User: The target is a winged helix DNA-binding domain-containing protein from Actinomycetes, and the binder is an antibody Fv, with heavy chain H: and light chain L:.
Target sequence: MGHLRPGLDGGVGDRGAAVLRGRLDEAARMSHPRHDLDPIVHTPARFSILALLAAVDRAEFRLVRDTVELSDSALSQHLTTLEKADYVTVRKTQTGRRTTTWIALTRKGRTAFTRHVEILNQIANTDPPAQRAG
Starting binder sequences: VH: QVQLQQSAAELARPGASVKMSCKASGYNFILFIIHWIKQRPGQGLEWIGYILAILDKTEYNQKFRDKTTLTADKSSSTAYMQLSSLTSEDSAVYYCARFYKWEEGSNYWGQGTLVTVSA VL: QAVVTQESALTTSPGETVTLTCRSSTGPVPEDFEANWVQEKPDHLFTGLIGGTTNRAPGVPARFSGSLIGDKAALTITGAQTEDEAIYFCALILQLRYVFGGGTKLTVL

Modelled complex:
């Protein structure tokens, strides 16, 4: 009778530790980077638009159109989507008799783009960081 | 620490071409624009153009469009500038620079590449 | 094509305030243009001072400030130091197209 140990009969400590370790492992797997990809950013056209705008302060519509190689209507549709998400602003200015449409990245848009690139890098890069520096 | 390391000085004959390099380190090279700038002795600075590697996007000052070709190698984080049909007016120091104000407000310049064109 | 004009040379003394200016040949510096100021010291040592017209780069002494004054971009050195003797270039920027001025040689006596 005195040789029975509560811990040996599957004590809460051992099973609690295994259950906790299993939850930590599952949490790590459930946090796979792809689940954090922003579907507004994750299209070829909108990613390219945002990559240009992240590199510049602002750009006129024609520069964005020609750089990303879109039609006027396709760019307008993508800008509407980005503007609704508050990732860009679209403003018109008058310079003489010309109206110029300016597109600028918002702070929210910059954060979303930067995070998207980080997530893409996590998905694509499997080697240890020290080995990649060599 | 952001660094831009430029290739060694070039000595060339008129009519030849030279290709110089600008190796970037300390940041994500493909997301930032690299500018190229010319400085002739006793003259100011001239903007040549830029490259944005992630989009393979280049822009040129019209004066240099037929003179220069800007390229990048994303895997080595290196930007290149080729000068063609060299003349004595191409003798200058050429700089690469990263101008970006959103994160740091500071500009980083390479040390320059001297090109000397002599008959 | 636009030409950016700077004073060719200015002389000041230690402790004095000096203002360098930068103007476009095509008229007033528009609010949409950004101005950059770059210091060149001997042997082609370039240091960025001011970006976005007013933003001092990290590590740049507080005596350097950028502004718009009337139709021009301006670099002001409040309390000039002997080590501020250098050539100062202005650039006006629109959509990452740069137009540099000829540079101002600042002498500090």
């Amino acid at each position: 009778m005195g040789h029975l140990r509560p811990g040996l009969d599957g004590g809460v400590g051992d099973r609690g530790a295994a259950v906790l370790r299993g939850r930590l492992d599952e949490a790590a797997r459930m946090s796979h980077p792809r689940h954090d990809l922003d579907p507004i950013v994750h299209t070829p056209a909108r990613f390219s638009i945002l990559a240009l705008l992240a590199a510049v302060d602002r750009a006129e519509f024609r520069l964005v159109r020609d750089t990303v190689e879109l039609s006027d209507s396709a760019l307008s549709q993508h800008l509407t989507t980005l503007e609704k998400a508050d990732y860009v602003t679209v403003r018109k200015t008058q310079t003489g008799r010309r109206t110029t449409t300016w597109i600028a990245l918002t702070r929210k848009g910059r954060t979303a783009f930067t995070r998207h690139v980080e997530i893409l890098n996590q998905i694509a890069n499997t080697d240890p960081p020290a080995q990649r520096a060599g | 620490q952001v660094q831009l390391q430029q290739s060694a000085a070039e000595l060339a004959r008129p009519g030849a071409s030279v290709k110089m390099s600008c190796k970037a380190s300390g940041y994500n090279f493909i997301l930032f624009i690299i500018h190229w700038i010319k400085q002739r002795p006793g003259q100011g600075l001239e903007w040549i153009g830029y490259i944005l590697a992630i989009l393979d996007k280049t822009e040129y000052n019209q004066k240099f469009r037929d003179k220069t070709t800007l390229t990048a190698d994303k895997s080595s984080s290196t930007a290149y500038m080729q000068l063609s049909s060299l003349t004595s007016e191409d003798s200058a120091v050429y700089y690469c620079a990263r101008f970006y104000k959103w994160e740091e407000g500071s500009n980083y310049w390479g040390q320059g590449t001297l090109v000397t064109v002599s008959a | 094509q636009a030409v950016v004009t700077q004073e060719s040379a200015l002389t000041t003394s230690p402790g004095e305030t000096v203002t360098l200016t930068c103007r476009s040949s095509t008229g007033p510096v528009p609010e949409d243009f950004e101005a950059n100021w770059v210091q060149e010291k001997p042997d082609h040592l370039f240091t960025g001072l001011i970006g976005g017209t007013t933003n001092r780069a990290p590590g740049v002494p507080a005596r350097f400030s950028g502004s718009l004054i009337g139709d021009k971009a301006a670099l002001t050195i409040t309390g000039a130091q002997t080590e501020d003797e250098a050539i100062y270039f202005c650039a006006l920027i629109l959509q990452l197209r740069y137009v540099f001025g000829g540079g101002t040689k600042l002498t500090v006596l």
Numbering runs sequentially along each chain shown. The structures here are modelled and every effect on binding is computed from them; nothing has been measured. First trial, in CDR-H2: hypothetically, would H:I54P together with H:L55F make this binder worse at binding the target or better?

Reply: Worse, by prediction. H:I54 sits against target F47 and A51, and the proline that replaces it holds no steady contact. H:F55 does reach target A51, L52 and T67, where H:L55 touched S48 and L52. But the modelled pose shifts, and H:L31, H:I33 and H:L52 lose contacts with target V117, A55 and L52 respectively. New hydrogen bonds from H:K101 to the backbone of A54, and from the backbone of H:W102 to D57, don't appear to make up for that lost greasy contact. The starting design remains the best design so far.

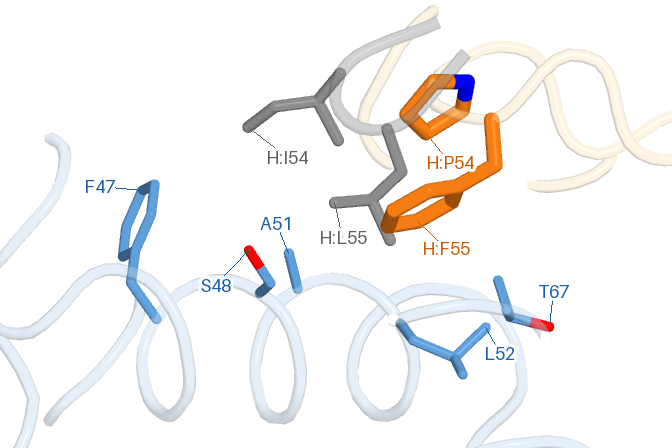
Close-up of H:I54P and H:L55F, with the old side chains in gray, the new ones in orange and target residues F47, S48, A51, L52 and T67 in blue. Only one of the repeated predictions is pictured each time, with dashes for its possible hydrogen bonds; the text follows the consensus of the predictions, so the two can differ.

User: Next, H:L55V in CDR-H2 with L:D32G in CDR-L1, again on the starting design. Is the pair expected to be affinity-enhancing or affinity-reducing?

Reply: Expected to be strongly reducing. In the starting design, H:L55 packs against target S48 and L52, while L:D32 forms a salt bridge with R58. The model offers no reliable pose for the variant, so its new contacts can't be read. One likely factor is that glycine has no charged side chain with which to hold R58, but the trial doesn't separate that from the smaller valine. Neither change is kept.

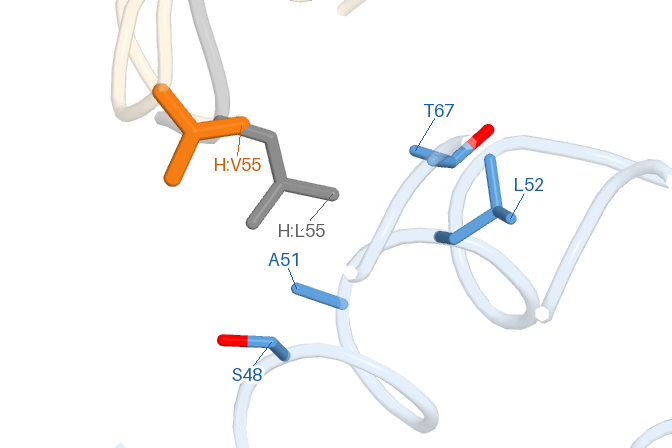
Close-up of H:L55V laid onto the earlier design's pose, near target S48, A51, L52 and T67.

User: Now H:K101R and H:W102P in CDR-H3, plus L:E34Q in CDR-L1. Does this variant bind the target more tightly than the best design so far does?

Reply: Yes, more tightly, according to the prediction. Not every contact improves. H:K101 has a salt bridge with target D57; H:R101 still packs on D57 but lies near the like-charged R110. H:P102 keeps contact with D57 but gives up the tryptophan's hydrogen bond to D57 and its packing on R110. L:D32 also loses its salt bridge with R58. On the other side, L:Q95 now packs on E60 and hydrogen-bonds to it, and L:Q34 has no steady contact where L:E34 had sat close to D57. Removing that acid-to-acid repulsion may help, though the three changes can't be credited separately. All three carry forward.

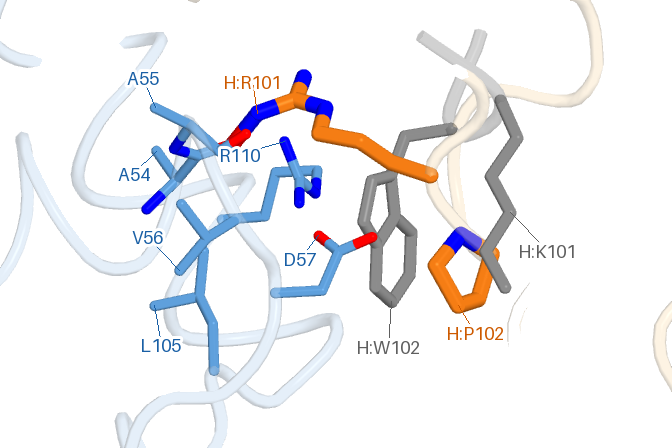
Close-up of H:K101R and H:W102P, near target A54, A55, V56, D57, L105 and R110.

User: Building on that, take H:R101L in CDR-H3 and L:P30T in CDR-L1. Hypothetically, would they make this binder worse at binding the target or better?

Reply: Better, the model predicts. H:R101 packs on target D57 with its charge close to R110; H:L101 packs on A55 and V56 instead. H:E104 now forms a salt bridge with R110, and L:D32 regains its own with R58. Taking a positive charge away from R110 plausibly eases repulsion there. Position L:30 has no steady contact before or after, so its part is unclear. Both changes join the best design so far.

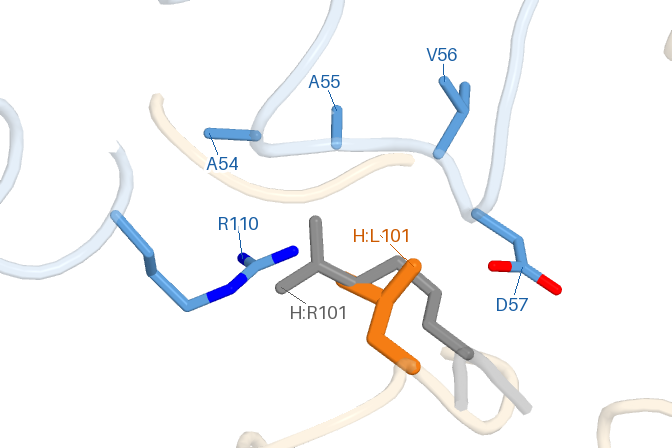
Close-up of H:R101L, near target A54, A55, V56, D57 and R110.

User: Then H:N28S in CDR-H1, H:L55I in CDR-H2 and L:D32T in CDR-L1. Is this set expected to be affinity-enhancing or affinity-reducing?

Reply: Expected to be reducing. L:D32 has salt bridges with target R58 and R91 and packs on W102; L:T32 keeps only W102. H:L55 touches S48, A51 and L52, but H:I55 keeps only S48. H:N28 has just a faint contact with V117 and N121, which serine loses. Nearby, H:I54 lets go of A51, and L:Q34 of D57 and R58. An uncharged threonine cannot replace the aspartate's salt bridges, which probably contributes. The best design so far is unchanged.

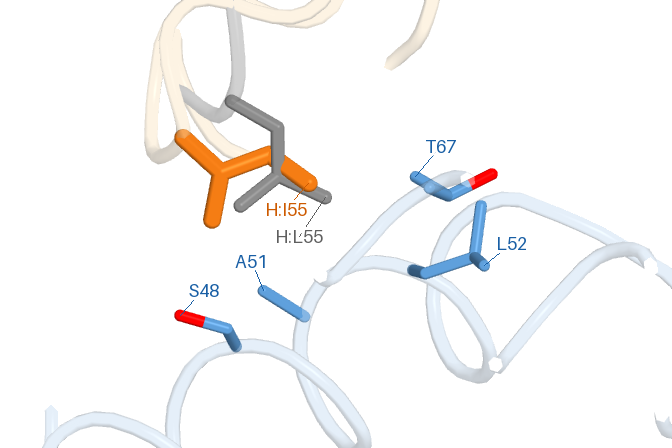
Close-up of H:L55I, near target S48, A51, L52 and T67.

User: What about H:I33L in CDR-H1, H:K57F in CDR-H2 and H:L101W in CDR-H3? Does that variant bind the target more tightly than the best design so far does?

Reply: No, less tightly, by prediction. H:L33 still packs on target A55, and H:F57 adds L52 to the existing contact with T67. H:W101, however, makes only slight contact with V56 and D57, where H:L101 packs on A55 and V56. H:L31 loses V117, and L:D32 exchanges its salt bridge with R58 for a backbone hydrogen bond to R58 and another hydrogen bond to T93. H:E103 gains a salt bridge with R110. The bulkier tryptophan may fit less well than leucine, but the trial can't isolate it. The set is dropped.

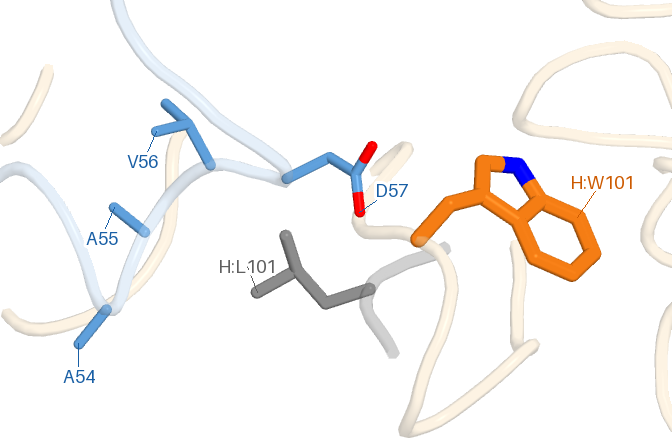
Close-up of H:L101W, near target A54, A55, V56 and D57.

User: Next, H:N28S again, now with H:L55Y in CDR-H2 and L:G52N in CDR-L2. Hypothetically, would these make this binder worse at binding the target or better?

Reply: Much worse, as modelled. H:Y55 hydrogen-bonds to the backbone of target S48 and packs on L52 and T67, but it no longer packs on A51 as H:L55 does. Its neighbour H:I54 loses both F47 and A51. H:S28 has no steady contact, and L:N52 touches D57 as lightly as the glycine did. The larger, more polar tyrosine may disturb this greasy patch, though its companions share the result. Nothing carries forward.

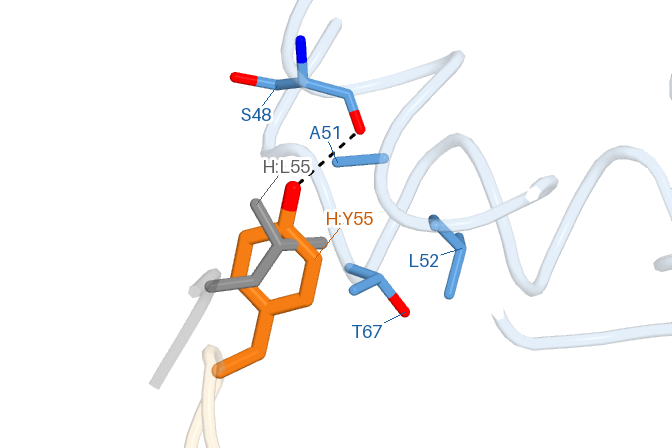
Close-up of H:L55Y, near target S48, A51, L52 and T67.

User: Try H:L31I in CDR-H1, H:I54V in CDR-H2 and L:Q34E in CDR-L1. Is this combination expected to be affinity-enhancing or affinity-reducing?

Reply: Expected to be reducing. H:I31 keeps the leucine's contacts with target F113 and V117. H:V54 only grazes F47 and A51, which H:I54 packs on firmly. L:E34 stays against D57 but brings a like charge and loses R58. L:D32 gains hydrogen bonds to T93 and T95 while losing its salt bridge with R58. Valine's smaller side chain may explain the thinner contact at H:54, although the repulsion at L:34 could matter too. The best design so far stands.

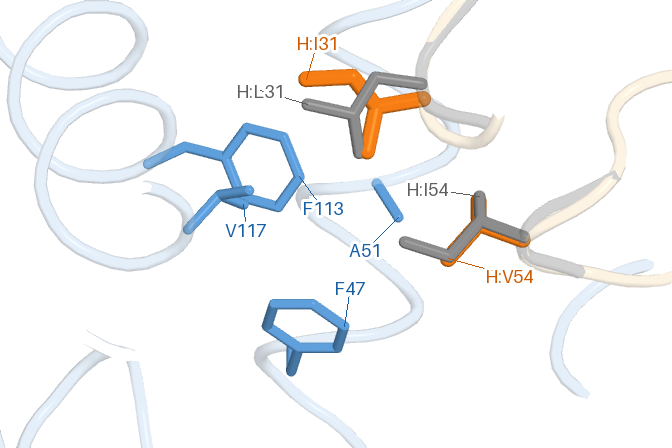
Close-up of H:L31I and H:I54V, near target F47, A51, F113 and V117.

User: Now H:P102W and H:G105P in CDR-H3, with L:Q34E once more. Does the variant bind the target more tightly than the best design so far does?

Reply: No, just as tightly, by prediction. H:W102 packs on target D57, R58 and A104 and makes a backbone hydrogen bond to D57, against proline's packing on D57 alone. This time L:E34 forms a salt bridge with R58, and H:K57 gains a hydrogen bond to T67. In exchange, H:E104 loses its salt bridge and packing with R110, and H:L31 loses V117. H:105 has no steady contact either way. The gains and losses may roughly cancel. With no predicted advantage, the changes are left out.

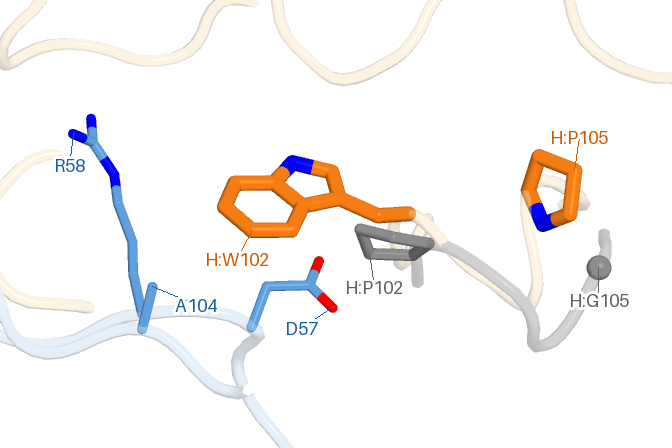
Close-up of H:P102W and H:G105P, near target D57, R58 and A104.

User: Consider H:L31A in CDR-H1, L:D32N in CDR-L1 and L:L96M in CDR-L3. Hypothetically, would they make this binder worse at binding the target or better?

Reply: Much worse, the prediction says. H:L31 packs on target F113 and V117, whereas H:A31 only brushes A55. L:N32 keeps W102 and a hydrogen bond to R58, but no salt bridge with R58 or R91. L:M96 keeps L63 and loses V56. The pose shifts as well: H:I54 loses F47 and A51, and H:E104 no longer packs on R110. Alanine's small side chain probably leaves the F113 area poorly filled, and asparagine lacks the charge for a salt bridge; their shares can't be separated. The set is discarded.

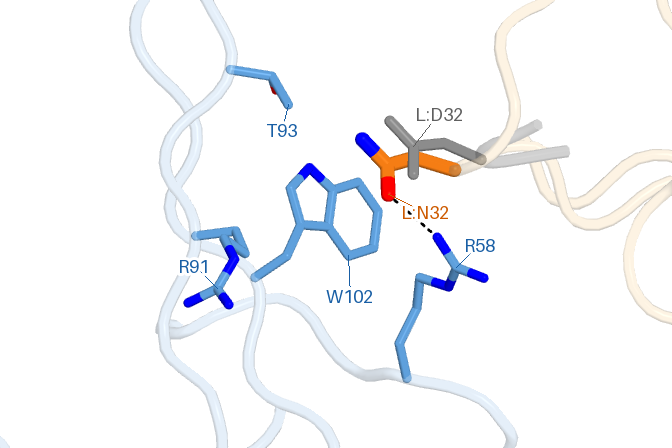
Close-up of L:D32N, near target R58, R91, T93 and W102.

User: And H:L31V in CDR-H1, H:L55V in CDR-H2 and H:P102F in CDR-H3? Is this set expected to be affinity-enhancing or affinity-reducing?

Reply: Expected to be strongly reducing. The leucines at H:31 and H:55 pack on target F113 and V117, and on S48, A51 and L52; H:P102 packs on D57. No dependable pose emerges for the variant, so the contacts cannot show what fails. Two shorter side chains may fill the greasy surface less well, but that is only an inference. The best design so far keeps both leucines and the proline.

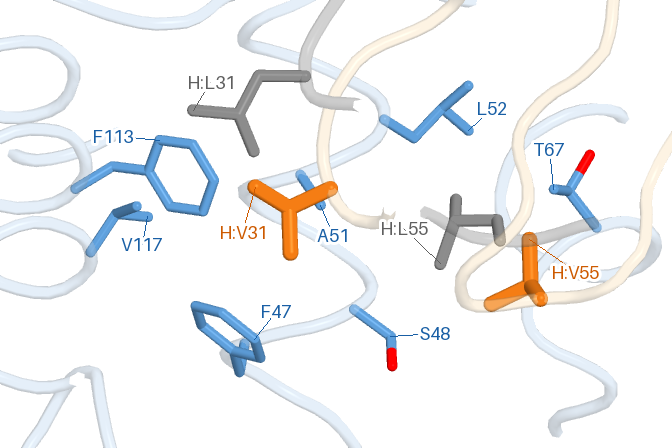
Close-up of H:L31V and H:L55V, near target F47, S48, A51, L52, T67, F113 and V117.

User: Next come H:L101Y and H:P102L in CDR-H3, with L:L96S in CDR-L3. Does this variant bind the target more tightly than the best design so far does?

Reply: No, just as tightly, as far as the model can tell. H:Y101 only skims target A55, losing the leucine's packing on A55 and V56. H:L102 packs on R110 as well as D57. L:S96 keeps L63 but not V56, while L:Q34 gains a hydrogen bond to the backbone of V56. H:L31 loses V117, H:E104 stops packing on R110, and L:E31 loses its backbone hydrogen bond to R58. The contacts, more lost than gained, don't clearly explain the even result. These changes aren't adopted.

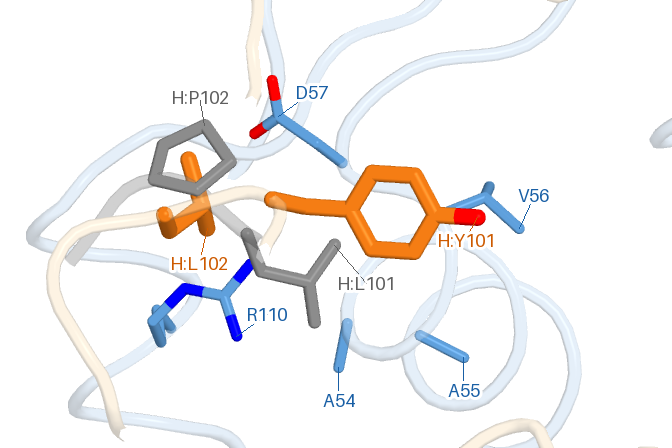
Close-up of H:L101Y and H:P102L, near target A54, A55, V56, D57 and R110.

User: Now H:L101R in CDR-H3, L:F33D in CDR-L1 and L:Q95R in CDR-L3. Hypothetically, would these make this binder worse at binding the target or better?

Reply: Better, by prediction. L:Q95 packs on target E60 and hydrogen-bonds to it. L:R95 forms a salt bridge with E60 and packs on E60, R62 and L63, despite the like charge of R62 nearby. L:D32 also gains a hydrogen bond to T93 and packing on it. H:R101 has no steady contact, so the leucine's packing is lost, and so are H:E104 on R110 and L:Q34 on D57 and R58. L:33 makes no steady contact either way. Pairing arginine's positive charge with E60 is a plausible source of the gain, though not an isolated one. All three changes carry forward.

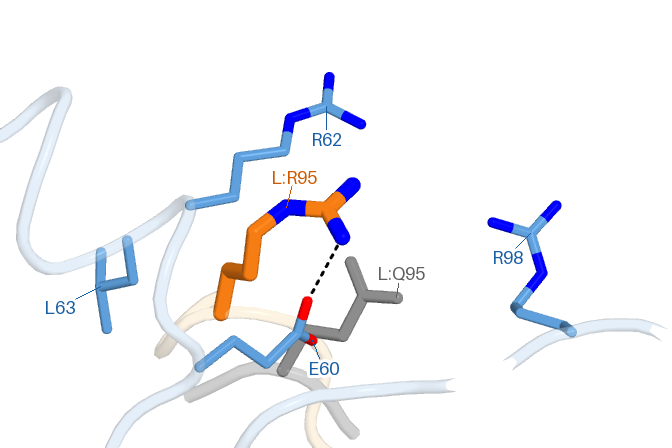
Close-up of L:Q95R, near target E60, R62, L63 and R98.

User: On that new best, take H:L31N in CDR-H1 and L:D32S in CDR-L1. Is the pair expected to be affinity-enhancing or affinity-reducing?

Reply: Expected to be strongly reducing. H:L31 packs on target F113; H:N31 makes only faint contact with A54, A55 and F113. L:D32 has a salt bridge with R58, a hydrogen bond to T93 and packing on T93 and W102. L:S32 lingers weakly near R58, T93, T95 and W102. A polar side chain facing F113 and the loss of charge facing R58 both look unfavorable, and the trial can't rank them. Both are rejected.

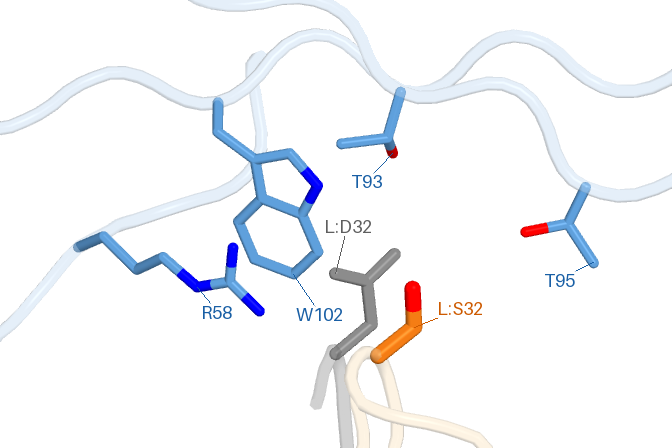
Close-up of L:D32S, near target R58, T93, T95 and W102.

User: Then H:L55M in CDR-H2, L:D32L in CDR-L1 and L:R95K in CDR-L3. Does the variant bind the target more tightly than the best design so far does?

Reply: No, far less tightly, by prediction. The model again gives no trustworthy pose, so the fate of the old contacts is unknown. Those at stake are H:L55 on target S48, A51 and L52, the L:D32 salt bridge with R58, and the L:R95 salt bridge with E60. Leucine cannot form the salt bridge at L:32, a likely handicap. Lysine keeps the positive charge at L:95, so lost charge would not explain any effect there. The best design so far is unchanged.

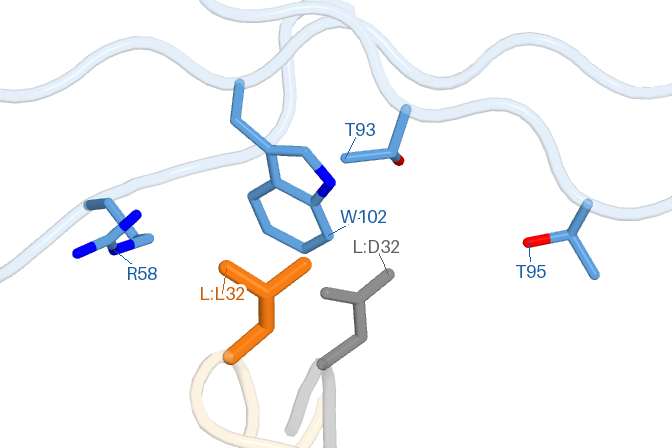
Close-up of L:D32L, near target R58, T93, T95 and W102.

User: Next, H:L52R and H:L55V in CDR-H2, with L:L96F in CDR-L3. Hypothetically, would they make this binder worse at binding the target or better?

Reply: Much worse, the model predicts. H:L52 packs on target L52 and A55, H:L55 on S48, A51 and L52, and L:L96 on V56 and L63. Without a reliable pose for the variant, there are no new contacts to compare. Placing a charged arginine where leucine meets a greasy surface is a plausible problem, but the other two changes may contribute. None is kept.

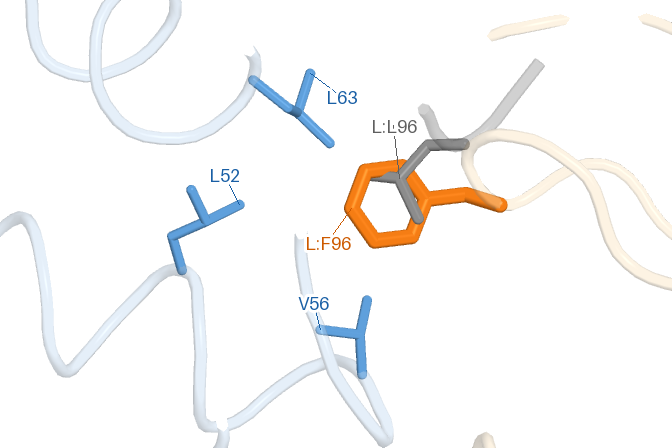
Close-up of L:L96F, near target L52, V56 and L63.

User: Which design is the overall best, and how does it differ from the start?

Reply: It is the design reached with H:L101R, L:F33D and L:Q95R, predicted to bind far better than the start. Relative to the starting sequences, it carries H:K101R, H:W102P, L:P30T, L:F33D, L:E34Q and L:Q95R.
Overall best binder sequences: VH: QVQLQQSAAELARPGASVKMSCKASGYNFILFIIHWIKQRPGQGLEWIGYILAILDKTEYNQKFRDKTTLTADKSSSTAYMQLSSLTSEDSAVYYCARFYRPEEGSNYWGQGTLVTVSA VL: QAVVTQESALTTSPGETVTLTCRSSTGPVTEDDQANWVQEKPDHLFTGLIGGTTNRAPGVPARFSGSLIGDKAALTITGAQTEDEAIYFCALILRLRYVFGGGTKLTVL

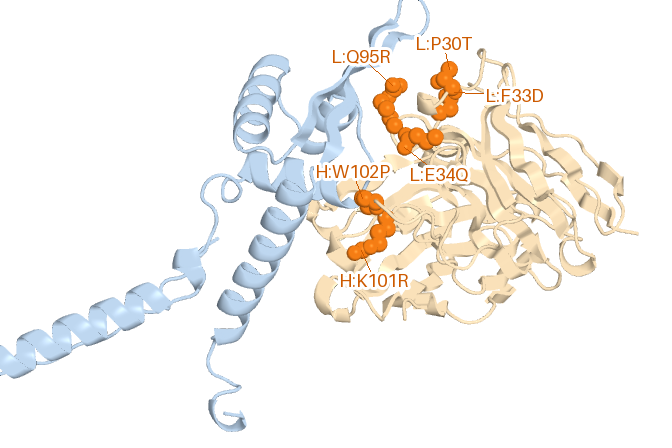
The whole final complex, with the target in pale blue, the binder in pale orange and the side chains that differ from the start as orange spheres.

User: What does this target want from a binder?

Reply: The predictions favor a greasy heavy-chain surface beside a charged light-chain edge. H:L31 meets target F113, H:I33 meets A55, H:L52 meets L52 and A55, H:I54 meets F47 and A51, and H:L55 meets S48, A51 and L52. Leucine or isoleucine of the present size suits these positions. Every replacement tried at H:31, H:54 and H:55 belongs to a losing set, including close relatives such as valine, but always with companions, so the cost of each alone is unknown.

On the light chain, L:32 favors aspartate, facing R58, T93 and W102. Glycine, threonine, asparagine, serine and leucine all appear in losing sets, and none can carry its negative charge. At L:95, arginine suits acidic E60; lysine's result is too entangled to judge. At L:34, glutamine looks safer than glutamate near D57, though glutamate can also pair with R58 and once came out even. L:L96 packs on V56 and L63, but its needs are less clear, since serine appears in an even result.

H:101 and H:102 look more tolerant: both leucine and arginine at H:101 occur in improving sets, and tryptophan or leucine at H:102 occurs in even ones. The predictions advise against proline at H:54, small or polar residues at H:31, charge at H:52 and loss of the acid at L:32. Testing these changes singly would show which of them truly matter.